A binder for this site on the UPF0311 protein E6G85_21560, from Alphaproteobacteria, faced a problem of mixed chemistry. The target's strands presented glutamates and arginines close together, with few hydrophobic side chains, so a charge that suited one residue risked repelling another. The binder was a nanobody, and each round made one or two swaps in the baseline, the best design up to that point. Every structure and every effect on binding described here came from computation, not measurement.

Target sequence: MAVRPRAAQCGPTETMNQVRKTASSDTPMPEIKTEFLFTLALELEVSNLGNMPYGTRRVGRFVAGSFDGPKVKGMVLPGGACWMLLRSDDVLEIEARITLETDDKQQIHMSWKAFRHGPKEVIDRLNRSEIVDAETYYFRATPYFETSSGKYSWMNRICSIATGSRTAGKRTFDVFQVL

Starting nanobody: EVQLLESGGGLVQAGDSLRLSCAASGRTSGIQVMGWFRQAPGKEREFVAAIKWEYGPTYYADSVKGRFTISRDNAKNTVYLQMNSLKPEDTAIYYCAAAEIYTENIERLAKRMAYWGQGTQVTVSS

Folding the sequences together gives this model.
Amino acid sequence: MAVRPRAAQCGPTETMNQVRKTASSDTPMPEIKTEFLFTLALELEVSNLGNMPYGTRRVGRFVAGSFDGPKVKGMVLPGGACWMLLRSDDVLEIEARITLETDDKQQIHMSWKAFRHGPKEVIDRLNRSEIVDAETYYFRATPYFETSSGKYSWMNRICSIATGSRTAGKRTFDVFQVL
Amino acid sequence: EVQLLESGGGLVQAGDSLRLSCAASGRTSGIQVMGWFRQAPGKEREFVAAIKWEYGPTYYADSVKGRFTISRDNAKNTVYLQMNSLKPEDTAIYYCAAAEIYTENIERLAKRMAYWGQGTQVTVSS
Repeated sequence: MAVRPRAAQCGPTETMNQVRKTASSDTPMPEIKTEFLFTLALELEVSNLGNMPYGTRRVGRFVAGSFDGPKVKGMVLPGGACWMLLRSDDVLEIEARITLETDDKQQIHMSWKAFRHGPKEVIDRLNRSEIVDAETYYFRATPYFETSSGKYSWMNRICSIATGSRTAGKRTFDVFQVL
Repeated sequence: EVQLLESGGGLVQAGDSLRLSCAASGRTSGIQVMGWFRQAPGKEREFVAAIKWEYGPTYYADSVKGRFTISRDNAKNTVYLQMNSLKPEDTAIYYCAAAEIYTENIERLAKRMAYWGQGTQVTVSS
């Protein structure tokens, strides 16, 4: 149940009330802990295939990229792409696949699914290529990794999450390992 | 096939204004970007301005920012370049261009221009 917050019974309203929930405060709520992995920066060229019965299809080809983090860094190899579907409810669904090459020449496949949405006025500014504070909209991804590298084999066994943003002509993802 | 036809060039004095037009015809439904480039004698063609067809973001070279304005009329498949405060350095052949592939990187966008007009001469005298 990946994204559904199933709090025990008294949820967030208990924190604002201070009101009688002493029994439910005896056990701390589990938290998901994360550690920063790397920042991924991507340049893409976009083809707009137009309106399908189920939304507007765009395809982005990644033409350049790099990633930089404390445990792993390098460049993005050519040939990766993303498939974007703009739904009728204005959610942008994204599926993507790239190959990473580390600075010590190991190869890691990375794939992700993402959603981008937000208030209409904010999304309109993004569509106009304005710089928009990433805190004002939702752009989140769930990356997966695979590699035959011995040094980076730990990446085959982790779940990850990422936050996306746009910076001057680039798509940026800050990627975190779930601990 | 897409065809681009420029008009509005001419001879003007420094400080004057001109408005260029570029009408697109043919199979235009795939065009994502239209723009203007210029080439002075003995120089390479350089980017001037572009407008994304959908949503309308505009892009300008630093040398023309604040003086030139690109706009569009979607019903006529036409883009315009309003050129104010013209200088002798603006003398060039101005080319309309269009792309079916969009990128936010100006240098890559210039390389993706697939259709070009024949050009219209703008001459700015002292």

Residues are numbered sequentially along each chain, not by an antibody scheme.

## Round 1: E104Y and R112K

Both swaps fell in the binder's CDR3. Glu104 had formed a salt bridge with target Arg166, hydrogen-bonded to Ser129 and rested against Gly169, while Arg112 had paired with target Glu45. The variant was predicted to bind far worse, and no reliable pose emerged. Lysine preserved a charge, whereas tyrosine removed one and added bulk, making E104Y the likelier, though unproven, cause.

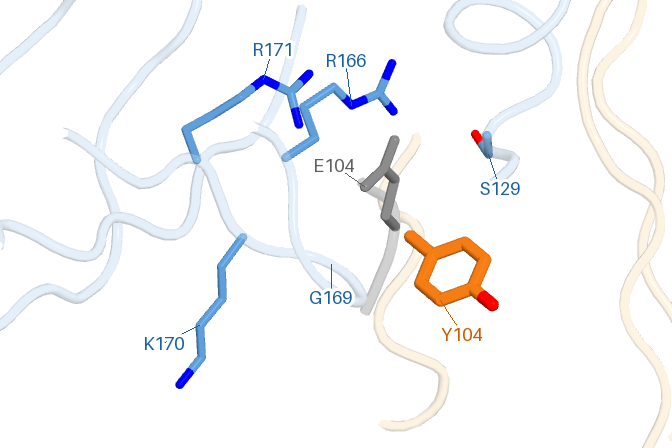
E104Y laid onto the earlier pose near target Ser129, Arg166 and Gly169, with the old side chain gray, the new one orange and target residues blue. Each close-up shows one of several predicted models, with close polar atoms joined by dashes; only those that persist from model to model count as bonds in the text.

## Round 2: E104D and R112D

Aspartate replaced the same two binder residues, the partners of target Arg166 and Glu45. Predicted affinity decreased sharply, again without a trustworthy pose. Asp104 may have been too short to reach its partners, and Asp112 would have set one negative charge against another. Either could have been enough.

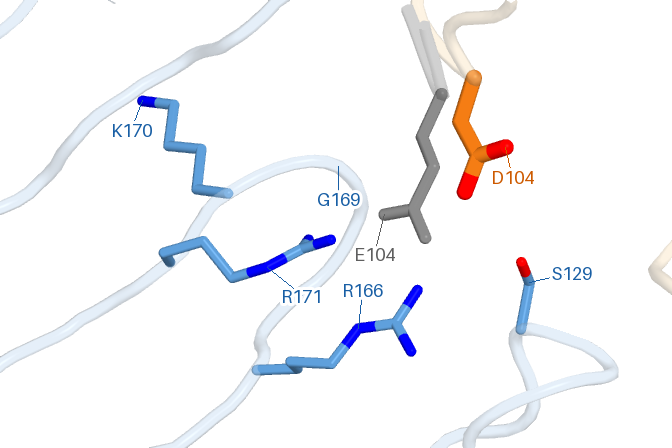
E104D laid onto the earlier pose near target Ser129, Arg166 and Gly169.

## Round 3: P57A and M113F

Binder Pro57, in CDR2, had lain against target Arg128, while Met113, in CDR3, had made no lasting target contact. The pair was predicted to bind better and became the baseline. Ala57 still touched Arg128, and Phe113 did not engage the target, so the contacts left the gain unexplained.

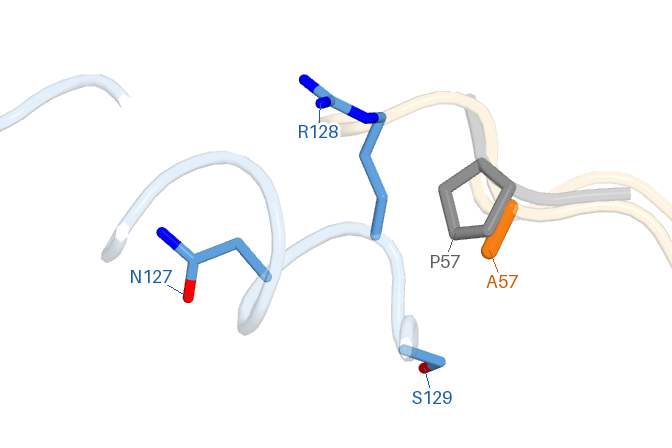
P57A beside target Asn127, Arg128 and Ser129.

## Round 4: E100D and R112K

In CDR3, Glu100 had only grazed target Val46 and Ser47. In this baseline, binder Arg112 sat near the like charge of target Arg61, without its earlier salt bridge. Predicted affinity was essentially unchanged, and neither swap was kept. Lys112 bridged to target Glu45 but remained near Arg61, Asp100 stayed peripheral, and binder Gln32 gained contact with target Ser47. The added contacts brought no net benefit.

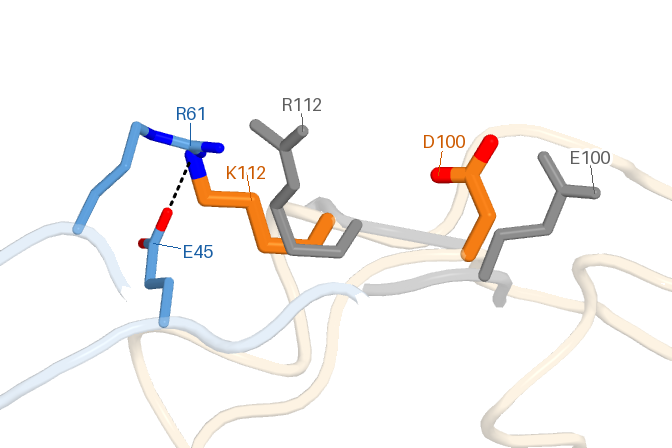
R112K and E100D, with target Glu45 and Arg61.

## Round 5: R108L and R112H

Binder Arg108, in CDR3, had paired with target Glu43 and leaned on Val63, while Arg112 had been close to target Arg61. Together the swaps were expected to hurt. Leu108 merely brushed the target, and His112 lay against target Glu45 and hydrogen-bonded to it. Giving up two positive charges beside two glutamates probably cost more than that bond returned.

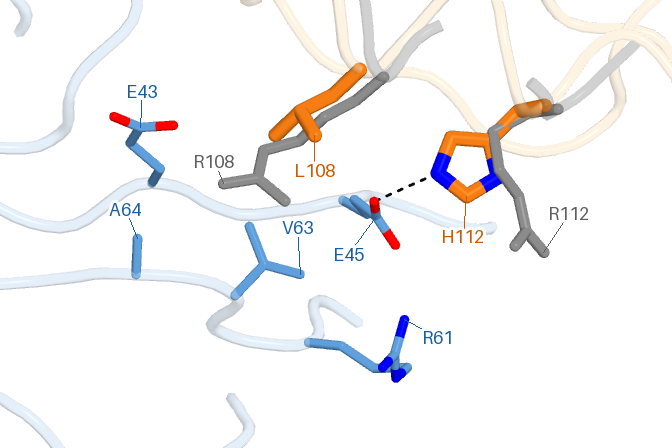
R108L and R112H near target Glu43, Glu45, Arg61 and Val63.

## Round 6: Y59T and T103F

Tyr59, in CDR2, had hydrogen-bonded to target Ser129. Thr103, in CDR3, had bonded to the backbone of target Leu44 and touched Glu45. The variant was predicted to bind much worse and could not be placed with confidence. Phenylalanine lacks threonine's hydroxyl and may have crowded the target strand, although the shortening at position 59 could also have mattered.

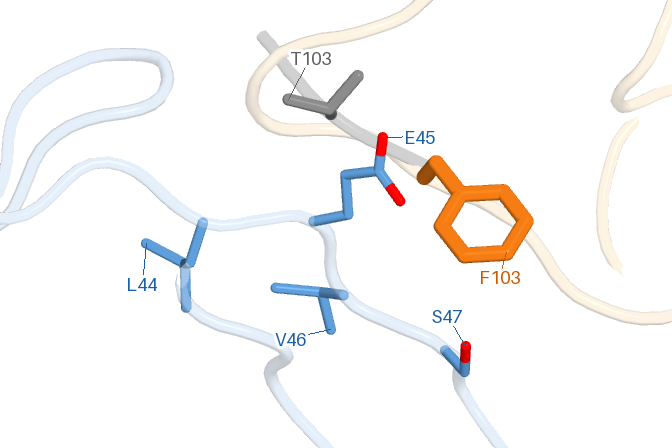
T103F beside target Leu44, Glu45, Val46 and Ser47.

## Round 7: K52N and A110V

Lys52, in CDR2, had made only glancing contact with target Asn127, and Ala110, in CDR3, had no consistent target partner. Predicted affinity increased, and both swaps entered the baseline. Neither new residue held a steady target contact, but binder Tyr55 gained a hydrogen bond to target Arg58, while binder Tyr102 lost one to target Ser129. The benefit was presumably indirect, perhaps through loop positioning, and could not be assigned to either swap.

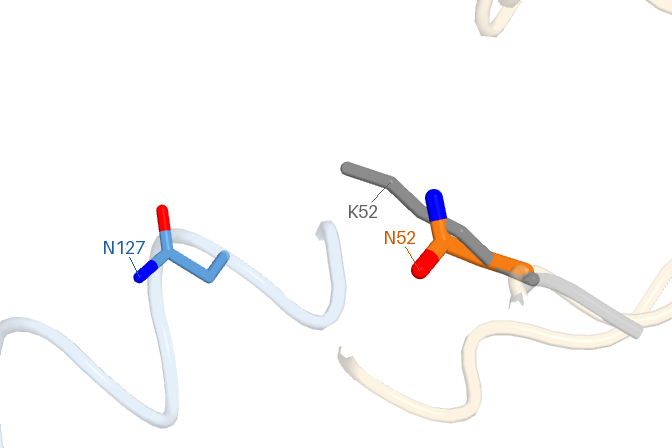
K52N near target Asn127.

## Round 8: R112Y

Binder Arg112 now formed a salt bridge with target Glu45 while still lying near Arg61. With tyrosine there, the design was predicted to bind worse. Tyr112 touched Glu45 and hydrogen-bonded to it, but binder Asn105 lost its bond to target Glu43. This single swap suggested that the salt bridge was worth more than relief from the nearby positive charge.

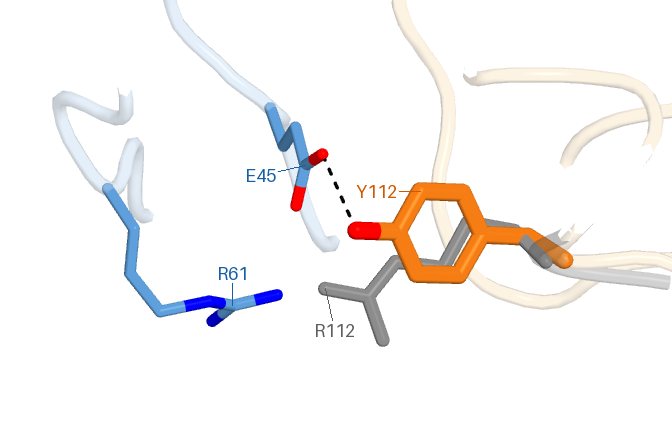
R112Y with target Glu45 and Arg61.

## Round 9: A57W and I101S

Binder Ala57 had touched target Arg128, and Ile101, in CDR3, had rested on target Glu45. The combination was expected to hurt severely. Trp57 contacted target Arg128 and Ser129 and bonded to the backbone of Asn127, but Ser101 only skimmed the strand. Elsewhere, binder Glu54 and Tyr102 gained contacts, while Gln32, in CDR1, lost its bond to the target's Val46 backbone. Lost isoleucine packing or a tryptophan that shifted the fit could have outweighed the gains.

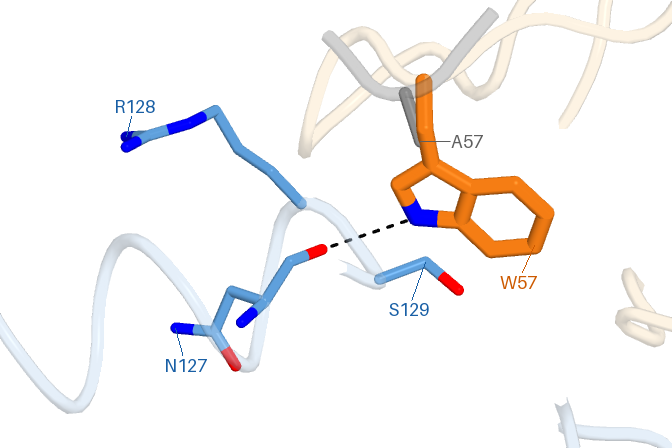
A57W beside target Asn127, Arg128 and Ser129.

## Round 10: R112K

Lysine alone replaced binder Arg112, which had bridged to target Glu45 near Arg61. The swap was predicted to improve binding and was carried forward. Lys112 kept the salt bridge and also lay snugly against Glu45, although Arg61 remained close. Its slimmer tip may have fitted better between those opposite charges. The neutral result in round 4 had come with E100D and an earlier baseline, either of which could have masked the benefit.

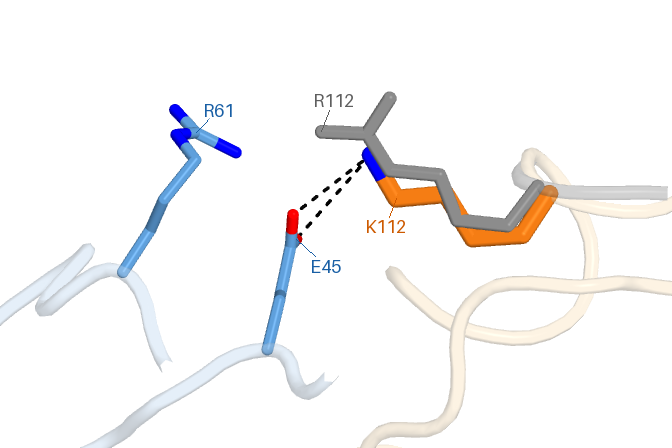
R112K with target Glu45 and Arg61.

## Round 11: N105R and R108I

Both CDR3 residues had engaged target Glu43, Asn105 through a hydrogen bond and Arg108 through a salt bridge, with Arg108 also touching Val63. Predicted affinity fell steeply, and no dependable pose was found. Moving the arginine three positions apparently did not replace the original arrangement, suggesting that placement mattered as well as net charge.

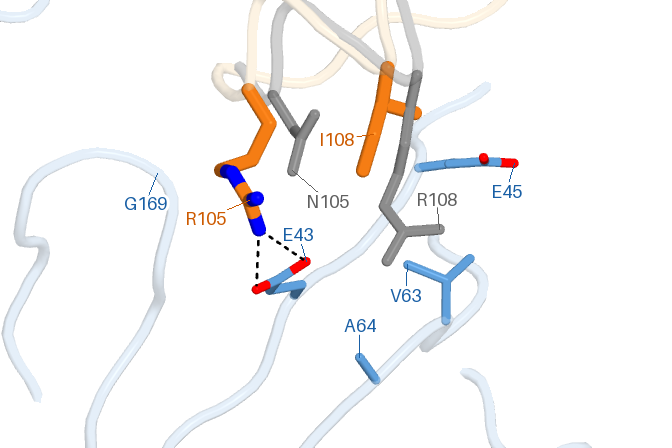
R108I and N105R near target Glu43, Glu45 and Val63.

## Round 12: E54W and R108V

Glu54, in CDR2, had formed a salt bridge with target Arg58, and binder Arg108 another with target Glu43. This variant was predicted to bind far worse. Trp54 settled against target Asn48 and Gly50, while Val108 scarcely reached Glu45. Binder Gln32 shifted its bond from the target's Val46 backbone to that of Asn48, and binder Tyr59 bonded to target Ser129 as Glu104 lost hold of Ser129 and Gly169. Hydrophobic contact seemed a poor substitute for two ion pairs.

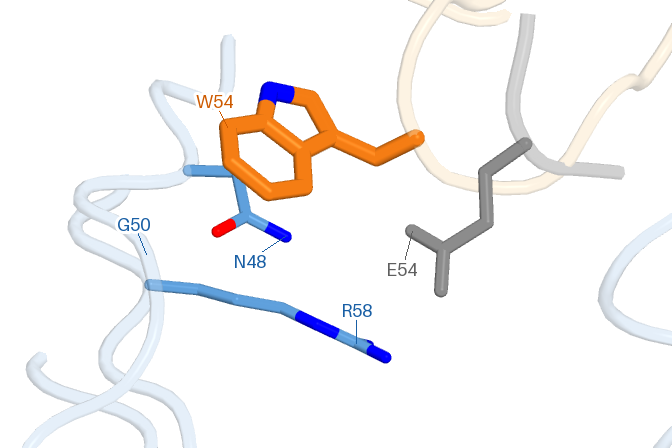
E54W with target Asn48, Gly50 and Arg58.

## Round 13: E54Y and I101G

These swaps replaced binder Glu54, the partner of target Arg58, and Ile101, which had lain against target Glu45. A large decrease in affinity was predicted. Tyr54 touched target Asn48 and bonded to its backbone, while Gly101 made only faint contact with target Val46. Binder Gln32 and Tyr59 rearranged as in round 12. The lost salt bridge, lost packing and glycine's flexibility were all plausible contributors.

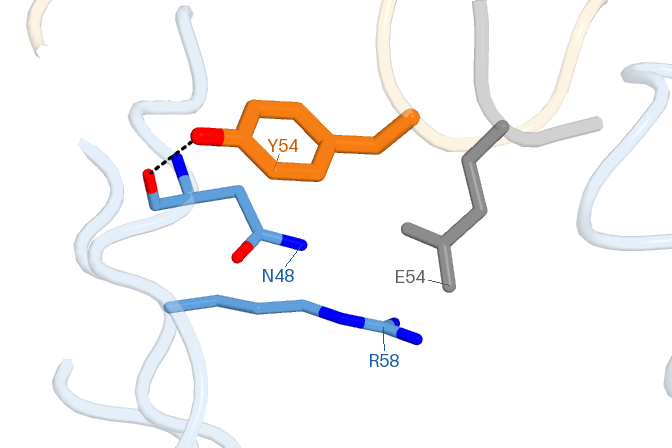
E54Y with target Asn48 and Arg58.

## Round 14: A57P and A99S

Binder Ala57, which touched target Arg128, reverted to proline, and Ala99, a CDR3 residue with no stable target contact, became serine. The variant was predicted to bind about as well, so the baseline stood. Pro57 touched target Arg128 and Ser129, and Ser99 remained unengaged. Binder Gln32 lost its bond to the target's Val46 backbone, suggesting that this loss alone did not explain the earlier large declines.

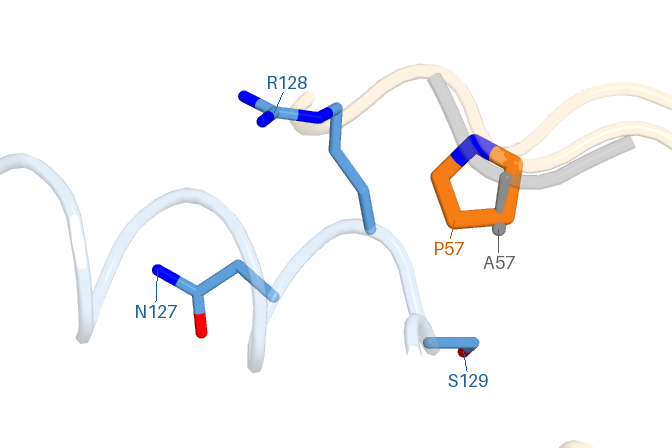
A57P beside target Asn127, Arg128 and Ser129.

## Round 15: Y55A and E100Q

Tyr55, in CDR2, had hydrogen-bonded to target Arg58 and contacted Asn127, while binder Glu100 had brushed target Val46 and Ser47. The pair was expected to hurt. Ala55 retained the Asn127 contact but lost the bond, and Gln100 remained marginal. The missing tyrosine offered the simpler explanation, although the charge removed at position 100 might have contributed.

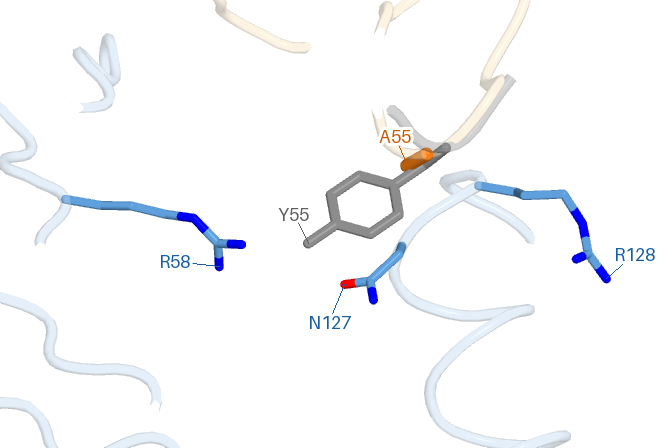
Y55A with target Arg58, Asn127 and Arg128.

## Round 16: A57S and K112R

Binder Ala57 had touched target Arg128, and Lys112 had paired with target Glu45 near Arg61. Predicted affinity decreased. Ser57 and Arg112 made the same contacts as their predecessors, so these offered no explanation. The result agreed with the preference for lysine in round 10, but serine could have shared the responsibility.

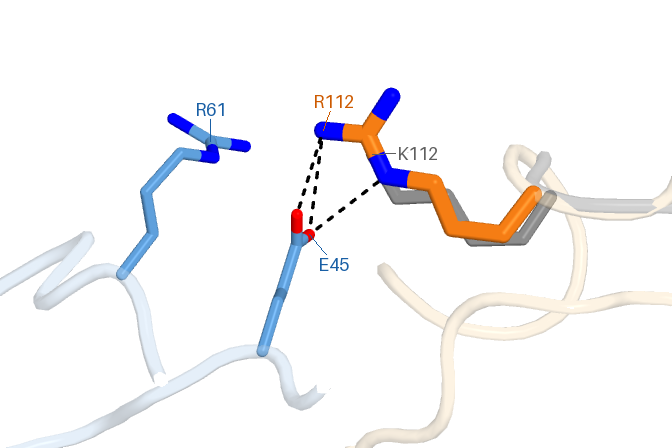
K112R with target Glu45 and Arg61.

## The design and its target

The best design came from round 10 and carried K52N, P57A, A110V, R112K and M113F. It was predicted to bind far better than the starting nanobody, with moderate confidence in the modelled interface.

Final nanobody: EVQLLESGGGLVQAGDSLRLSCAASGRTSGIQVMGWFRQAPGKEREFVAAINWEYGATYYADSVKGRFTISRDNAKNTVYLQMNSLKPEDTAIYYCAAAEIYTENIERLVKKFAYWGQGTQVTVSS

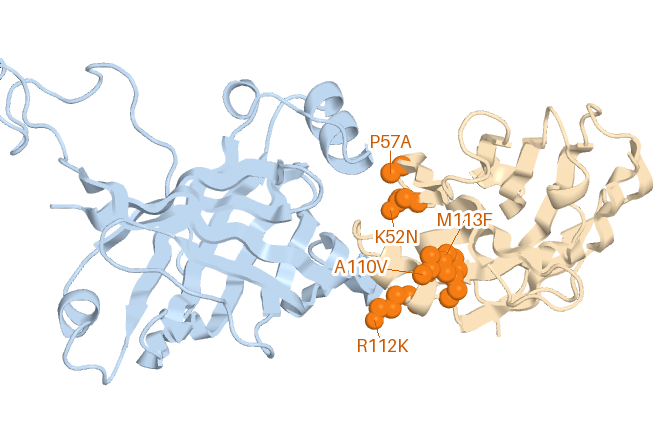
The final complex, with the target pale blue, the binder pale orange and side chains that differ from the start as orange spheres.

The predictions favored a CDR3 fitted along the target strand from Glu43 to Val46. Binder Tyr102 paired backbone to backbone with Val46, the small hydroxyl-bearing Thr103 bonded to the Leu44 backbone, and Ile101 supplied hydrophobic bulk against Glu45. Around this core, the preferred charges complemented the target's: binder Glu54 for Arg58, Glu104 for Arg166, Arg108 for Glu43 and Lys112 for Glu45. Binder Tyr55 and Asn105 added hydrogen bonds, and position 57 accommodated alanine or proline.

The predictions argued against trading those charges for neutral or hydrophobic side chains, shortening Glu104, shrinking Ile101 or Tyr55, and putting large rings at positions 57 or 103. Most of that evidence came from paired swaps. Only position 112 was tested alone, and there the predictions favored lysine over arginine, and arginine over tyrosine.